Side-chain substitutions in a nanobody against an AraC-type arabinose-binding/dimerisation domain-containing protein from Chloroflexota

Target sequence, possibly one domain of the protein: MRIERADPTADKGWHAGPWNSNLTISVGYANEGVDDPHVHKRITEIYLVARGTSEMRVEQETVTLEAGDMIIIDPGEAHTFLSSSPEYFHFVVHVPGLSADEAHAERSSVSRSRLGLR

Starting nanobody: QVQLQESGGGLVQPGGSLRLSCAASGFDFSYYRMYWVRQAPEKGLEWVSTIRSDGSKIYYKDSVKGRFTVSRDNAKNTLYLQMNSLKPEDAAQYYCARDYSGYDDYYYRGQGTQVTVSS

Predicted structure:
Amino acid sequence: MRIERADPTADKGWHAGPWNSNLTISVGYANEGVDDPHVHKRITEIYLVARGTSEMRVEQETVTLEAGDMIIIDPGEAHTFLSSSPEYFHFVVHVPGLSADEAHAERSSVSRSRLGLR
Amino acid sequence: QVQLQESGGGLVQPGGSLRLSCAASGFDFSYYRMYWVRQAPEKGLEWVSTIRSDGSKIYYKDSVKGRFTVSRDNAKNTLYLQMNSLKPEDAAQYYCARDYSGYDDYYYRGQGTQVTVSS
């Protein structure tokens, strides 16, 4: 049995992945819905909203997420967060789980205009 | 590119005050949670304070609570740390910081500003 606890003072973090477990996925968390606009080449991202609300932009679509919601973002889908409520908290799963170096290498920044944002 | 520039450090006596500033550019400052961290000689980075993107949640290391006040001005893309009742153990290089991916704590940092406390 293993328990991982979120740090409420941090923006986000990773509980477990291939670097510290036998998992083939990575599991992280966030206390705030914020990220640079980006796209993954290999990673499927799964967001699991545990508390509060957020708005995401995925390609040209804006969606609102609230506690109990899940969103799956496929490789090649550019996305970002637009806002989140003060109490917001989500888990994130990467499939497959990669090391930090591998995850950074397969992630690309995109412009706001790629998402139809100013 | 993300740029952070700290300023306002200096030499003060125990019990004195300093106000640090951090100028941010190259990203939309108002979307990001920001941190103050510090590093004393031959020590690792030590977390000092966190402030949410909209300022609605603020956290402090226990040893600075009540003496330090973090704030932000999103219109000026600036983060502040008001440090009162300074103690010798507060002497360090102070950095403002922003995360990137959650793998590396305080991934984006500036050059830092030195705070020295001596009689």

The site included target loop P8–D11, the acidic stretch E32–D36, and a surface formed by W14, W19 and helical residues A100, A103 and H104. Numbering is sequential along each chain rather than by antibody convention. All structures and outcomes were computed, and none was measured experimentally. Each mutant was made from the incumbent, the best binder so far, and compared with it.

Mutant 1, R33A in CDR1 with R52W in CDR2, scored far below the starting design. Binder R33 had formed a salt bridge with target E32 and hydrogen bonds to the P8 and A10 backbone, while binder R52 had bonded to target S84 and S85. The mutant could not be placed reliably, so its new contacts were unknown.

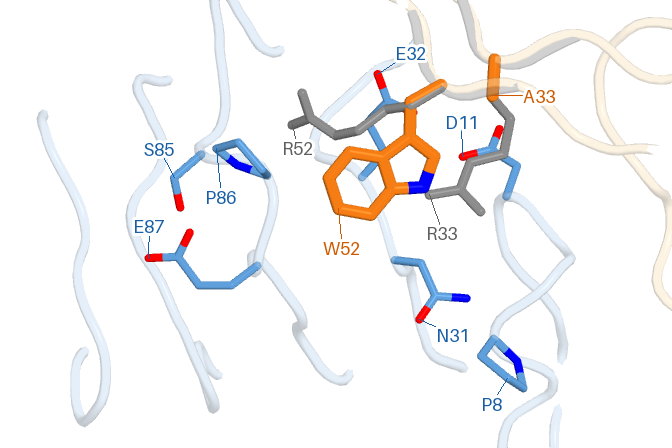
R33A and R52W on the earlier pose near target P8, D11, E32 and P86, with old side chains gray, new ones orange and target residues blue. Throughout, dashed lines are the polar contacts of just the one model drawn; the text goes by what most predictions agree on, which may be fewer bonds.

Mutant 2 paired R33A with Y100F in CDR3 and was also far inferior by the score. Binder Y100 had only grazed the target, so its contacts suggested no role for the deleted hydroxyl. No dependable pose emerged, and the effects of the two substitutions could not be separated.

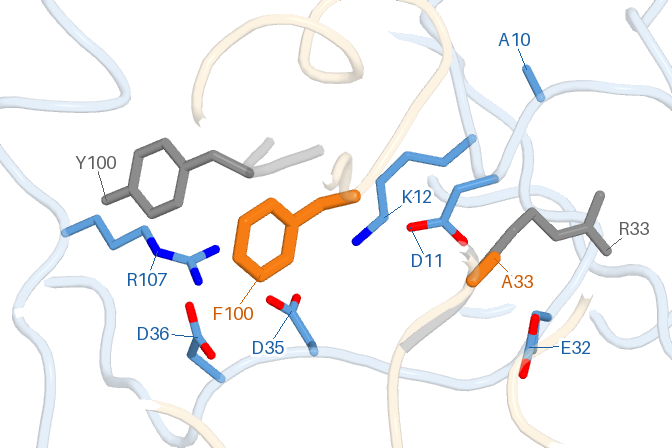
R33A and Y100F on the earlier pose near target D11, E32, D36 and R107.

With Y32N and S53V in mutant 3, predicted affinity fell sharply. Binder Y32 in CDR1 had rested against target V34 and hydrogen-bonded to D36; binder S53 in CDR2 had bonded to target E32. Losing the ring or the serine hydroxyl may have mattered, but the new binding geometry was uncertain.

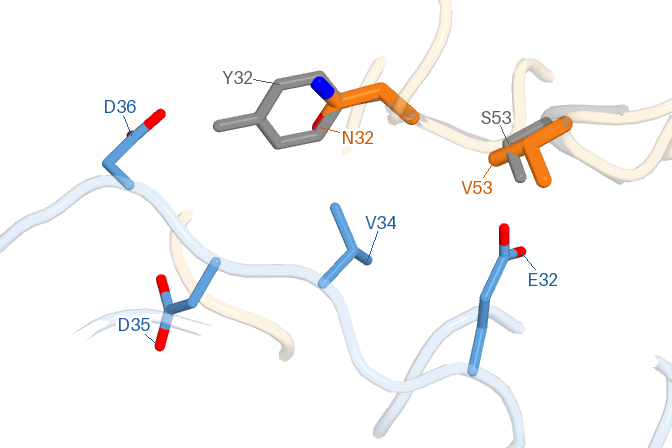
Y32N and S53V on the earlier pose near target E32, V34 and D36.

Mutant 4, Y31R with D99R, was predicted to bind more tightly and became the incumbent. In CDR3, D99 had sat beside the like charge of target D11, whereas R99 made a salt bridge with it and bonded to the target K12 backbone. In CDR1, R31 exchanged the tyrosine's contact with target V34 for L82 packing and an F81 backbone bond, despite lying near target R112. Turning repulsion into attraction at D11 was a plausible cause, although neither substitution was tested alone.

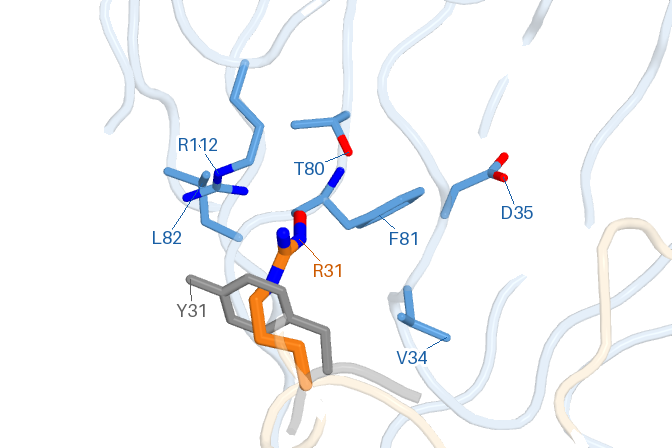
Y31R near target V34, F81, L82 and R112.

Mutant 5 added G102Y and Y106D in CDR3, scored above the incumbent and replaced it. Where glycine had made only glancing contact, Y102 lay against target K12, G13, W14, Y29 and V92, with hydrogen bonds to H90 and the W14 backbone. Binder D106 touched and hydrogen-bonded to target H104, whereas Y106 had lacked a steady partner. Filling vacant space, adding polar contacts, or both probably contributed.

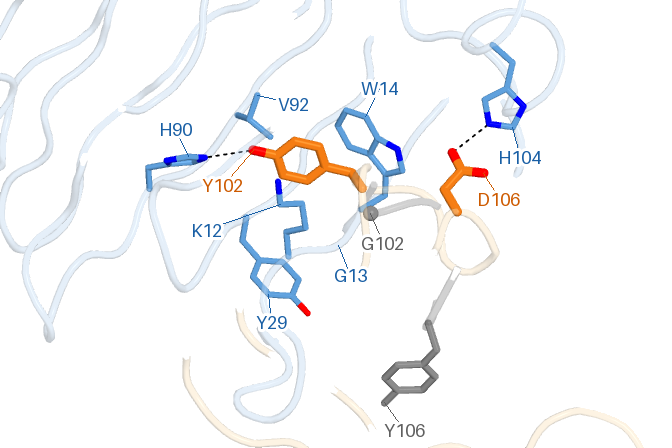
G102Y and Y106D near target W14, Y29, H90, V92 and H104.

Y32W and Y59N, in mutant 6, were expected to hurt binding greatly. Binder Y32 had engaged target V34, D35 and D36, and Y59 in CDR2 had covered target P8 and T9. Tryptophan lacks the tyrosine hydroxyl and asparagine offers less packing surface, but no trustworthy complex was available to test either explanation.

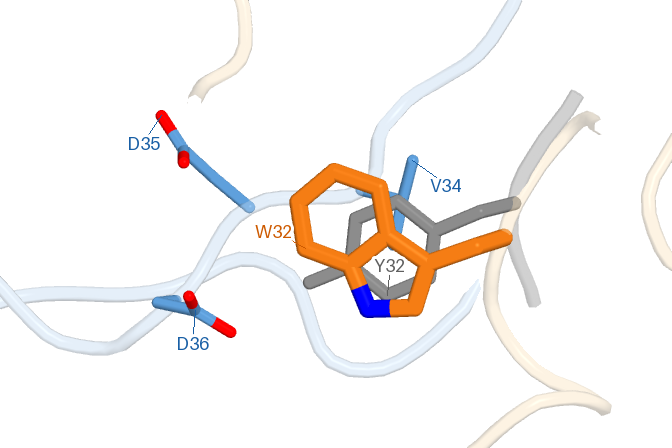
Y32W near target V34, D35 and D36.

Mutant 7 carried R52N and Y103E and scored far below the incumbent. Binder R52 had by then formed a salt bridge with target E32, while Y103 in CDR3 had nestled against target W14, W19, S99, A100 and A103. The mutant's placement was unresolved, but asparagine cannot supply that charge pair, and a carboxylate probably suited the largely nonpolar patch poorly.

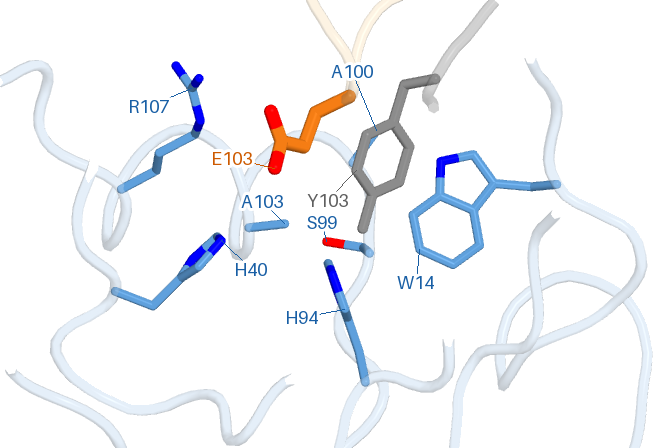
Y103E near target W14, S99, A100 and A103.

Predicted affinity fell steeply for mutant 8, R31E with Y100F. Binder E31 lost the arginine's bond to the target F81 backbone and only brushed V34, L82 and E32. Binder F100 remained peripheral, but its neighbours Y102 and Y103 lost contacts with target Y29, L98 and S99. An added negative charge near the acidic loop may have been unfavorable, though an indirect effect of Y100F was also possible.

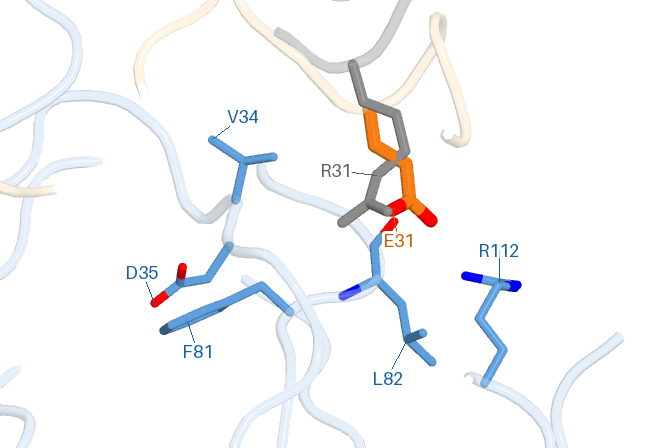
R31E near target V34, D35, F81 and L82.

Mutant 9, Y32D with R33K in CDR1, was predicted to bind much more weakly. It yielded no reliable complex. Aspartate replaced a ring that had bonded to target D35 and D36, probably introducing repulsion. Lysine kept the charge that had paired with target E32, but might not have reproduced arginine's hydrogen bonds.

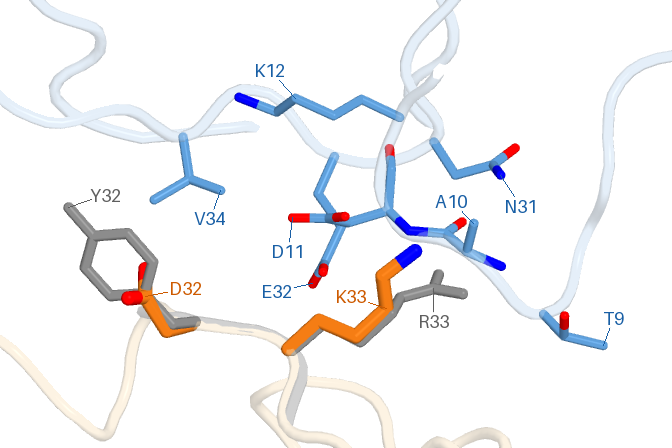
Y32D and R33K on the earlier pose near target A10, D11, E32 and V34.

R52Y and R99G made mutant 10 far inferior by the score. The two binder arginines had formed salt bridges with target E32 and D11, respectively, and neither replacement was charged. Although the new contacts could not be established, the result was consistent with a preference for positive charge opposite these acids.

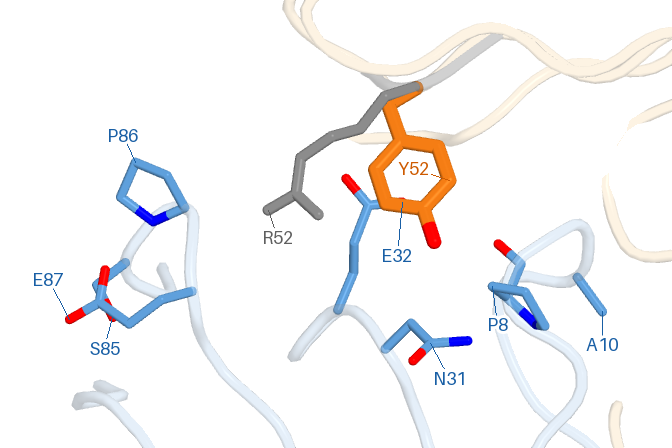
R52Y on the earlier pose near target N31, E32 and P86.

Mutant 11 combined R31W with R52H and scored far below the incumbent. Binder W31 leaned on target S83 in place of the arginine's contacts with V34, F81 and L82. Binder H52 hydrogen-bonded to target E32 but lost the salt bridge and the P86 contacts, and binder D106 lost its packing against target H104. The rings apparently made poor substitutes for long, flexible, charged side chains.

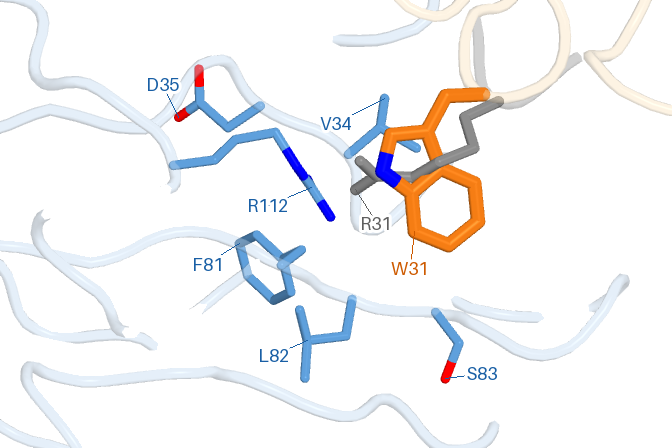
R31W near target V34, F81, L82 and S83.

In mutant 12, the CDR3 substitutions Y103P and Y108R were expected to hurt considerably. Binder P103 touched target H104, giving up the tyrosine's broad contact around W14 and W19 and its L98 backbone bond. Binder R108 found no steady partner where Y108 had skimmed target D36, and the contacts of binder R31 and R52 shifted. Loss of the Y103 ring seemed the likelier cause.

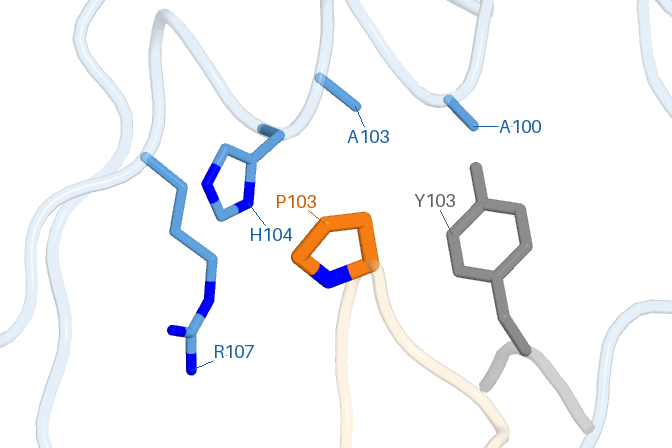
Y103P near target A100, A103, H104 and R107, with the old binder laid onto the new pose.

Mutant 13 combined R33A with S101F; predicted affinity rose, and it became the incumbent. In CDR3, S101 had scarcely reached target K12, whereas F101 packed among target H40, H94, A103, H104 and R107. Binder A33 kept only the contact with target D11, and binder R52 moved from target E32 and P86 to P8 and N31. The aromatic packing may have outweighed the lost salt bridges. R33A was thus tolerated here, with a different partner and background from mutants 1 and 2.

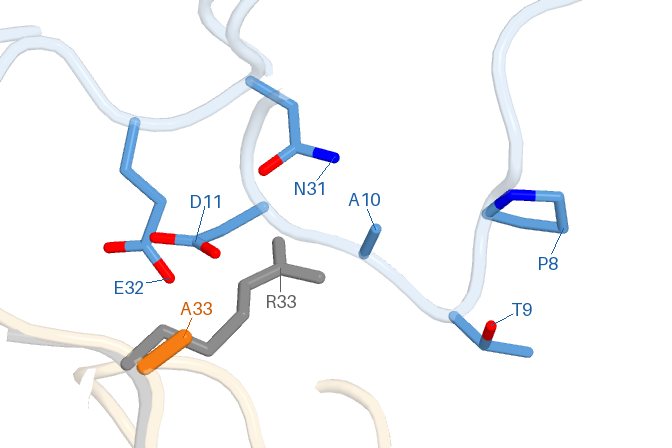
R33A near target P8, A10, D11 and E32.

Mutant 14, Y35V with R98D, was predicted to bind far more weakly. Binder Y35 in CDR1 had packed against target A10 and D11 and hydrogen-bonded to the latter; R98 in CDR3 had made a salt bridge with target D36. No convincing pose was found, but valine cannot make those hydrogen bonds, and aspartate would probably repel D36.

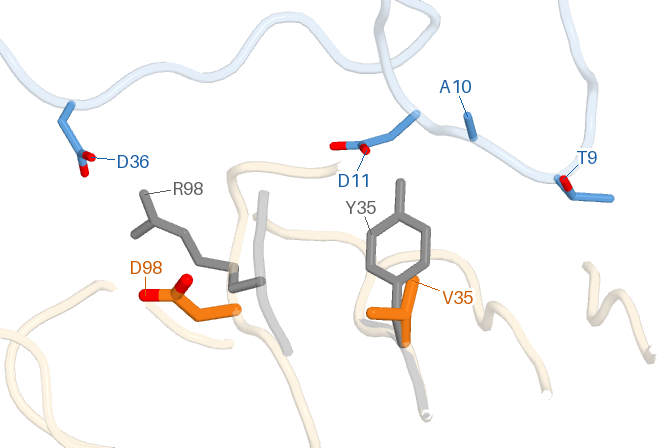
Y35V and R98D on the earlier pose near target A10, D11 and D36.

Y32W with Y108I, mutant 15, scored about level with the incumbent, which was retained. Binder W32 lay along target V34, D35 and D36 without the tyrosine's hydrogen bonds, and binder I108 lost a marginal contact with target D36. Tolerance of tryptophan here pointed toward Y59N as the problem in mutant 6, although the backgrounds differed.

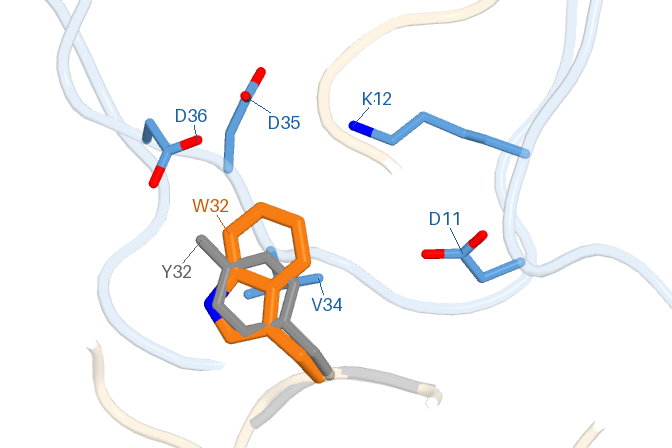
Y32W near target V34, D35 and D36.

Mutant 16, Y32F with the reversion A33R, scored below the incumbent. Binder F32 packed against target V34 and D35 but lost the hydrogen bonds to D36. Binder R33 and R52 regained salt bridges with target E32, while binder R31, Y35 and R52 each lost another contact. Restoring charge pairs therefore did not ensure a predicted gain, and the contacts did not settle which substitution was responsible.

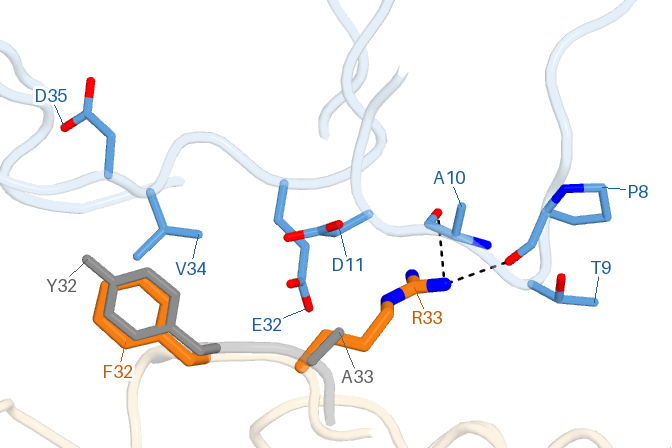
A33R and Y32F near target P8, D11, E32, V34 and D35.

The best design was mutant 13, which carried Y31R, R33A, D99R, S101F, G102Y and Y106D. It scored far above the start, and its interface was confidently predicted.

Final sequence: QVQLQESGGGLVQPGGSLRLSCAASGFDFSRYAMYWVRQAPEKGLEWVSTIRSDGSKIYYKDSVKGRFTVSRDNAKNTLYLQMNSLKPEDAAQYYCARRYFYYDDDYYRGQGTQVTVSS

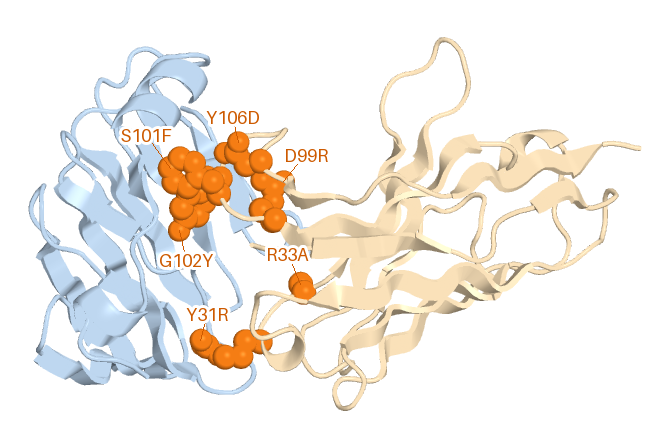
The final complex, with the target pale blue, the binder pale orange and side chains that differ from the start as orange spheres.

Because substitutions came in pairs, preferences at single positions remained inferences. The predictions favored an aromatic run in binder CDR3: F101 against target H40, H94 and the helix, Y102 along target K12–W14, and Y103 over target W14 and W19. They also favored binder R98 and R99 opposite target D36 and D11, arginines at binder positions 31 and 52 for backbone hydrogen bonds, and an acceptor such as D106 beside target H104. Binder Y35 and Y59, with the unvaried W47 and T50, held the target P8–D11 loop. Binder position 32 accommodated tyrosine or tryptophan, and alanine sufficed at 33 alongside F101. The predictions disfavored combinations that put acids at binder positions 31, 32, 98 or 103, replaced R52 or R99, removed the rings at 35, 59 or 103, or included Y100F.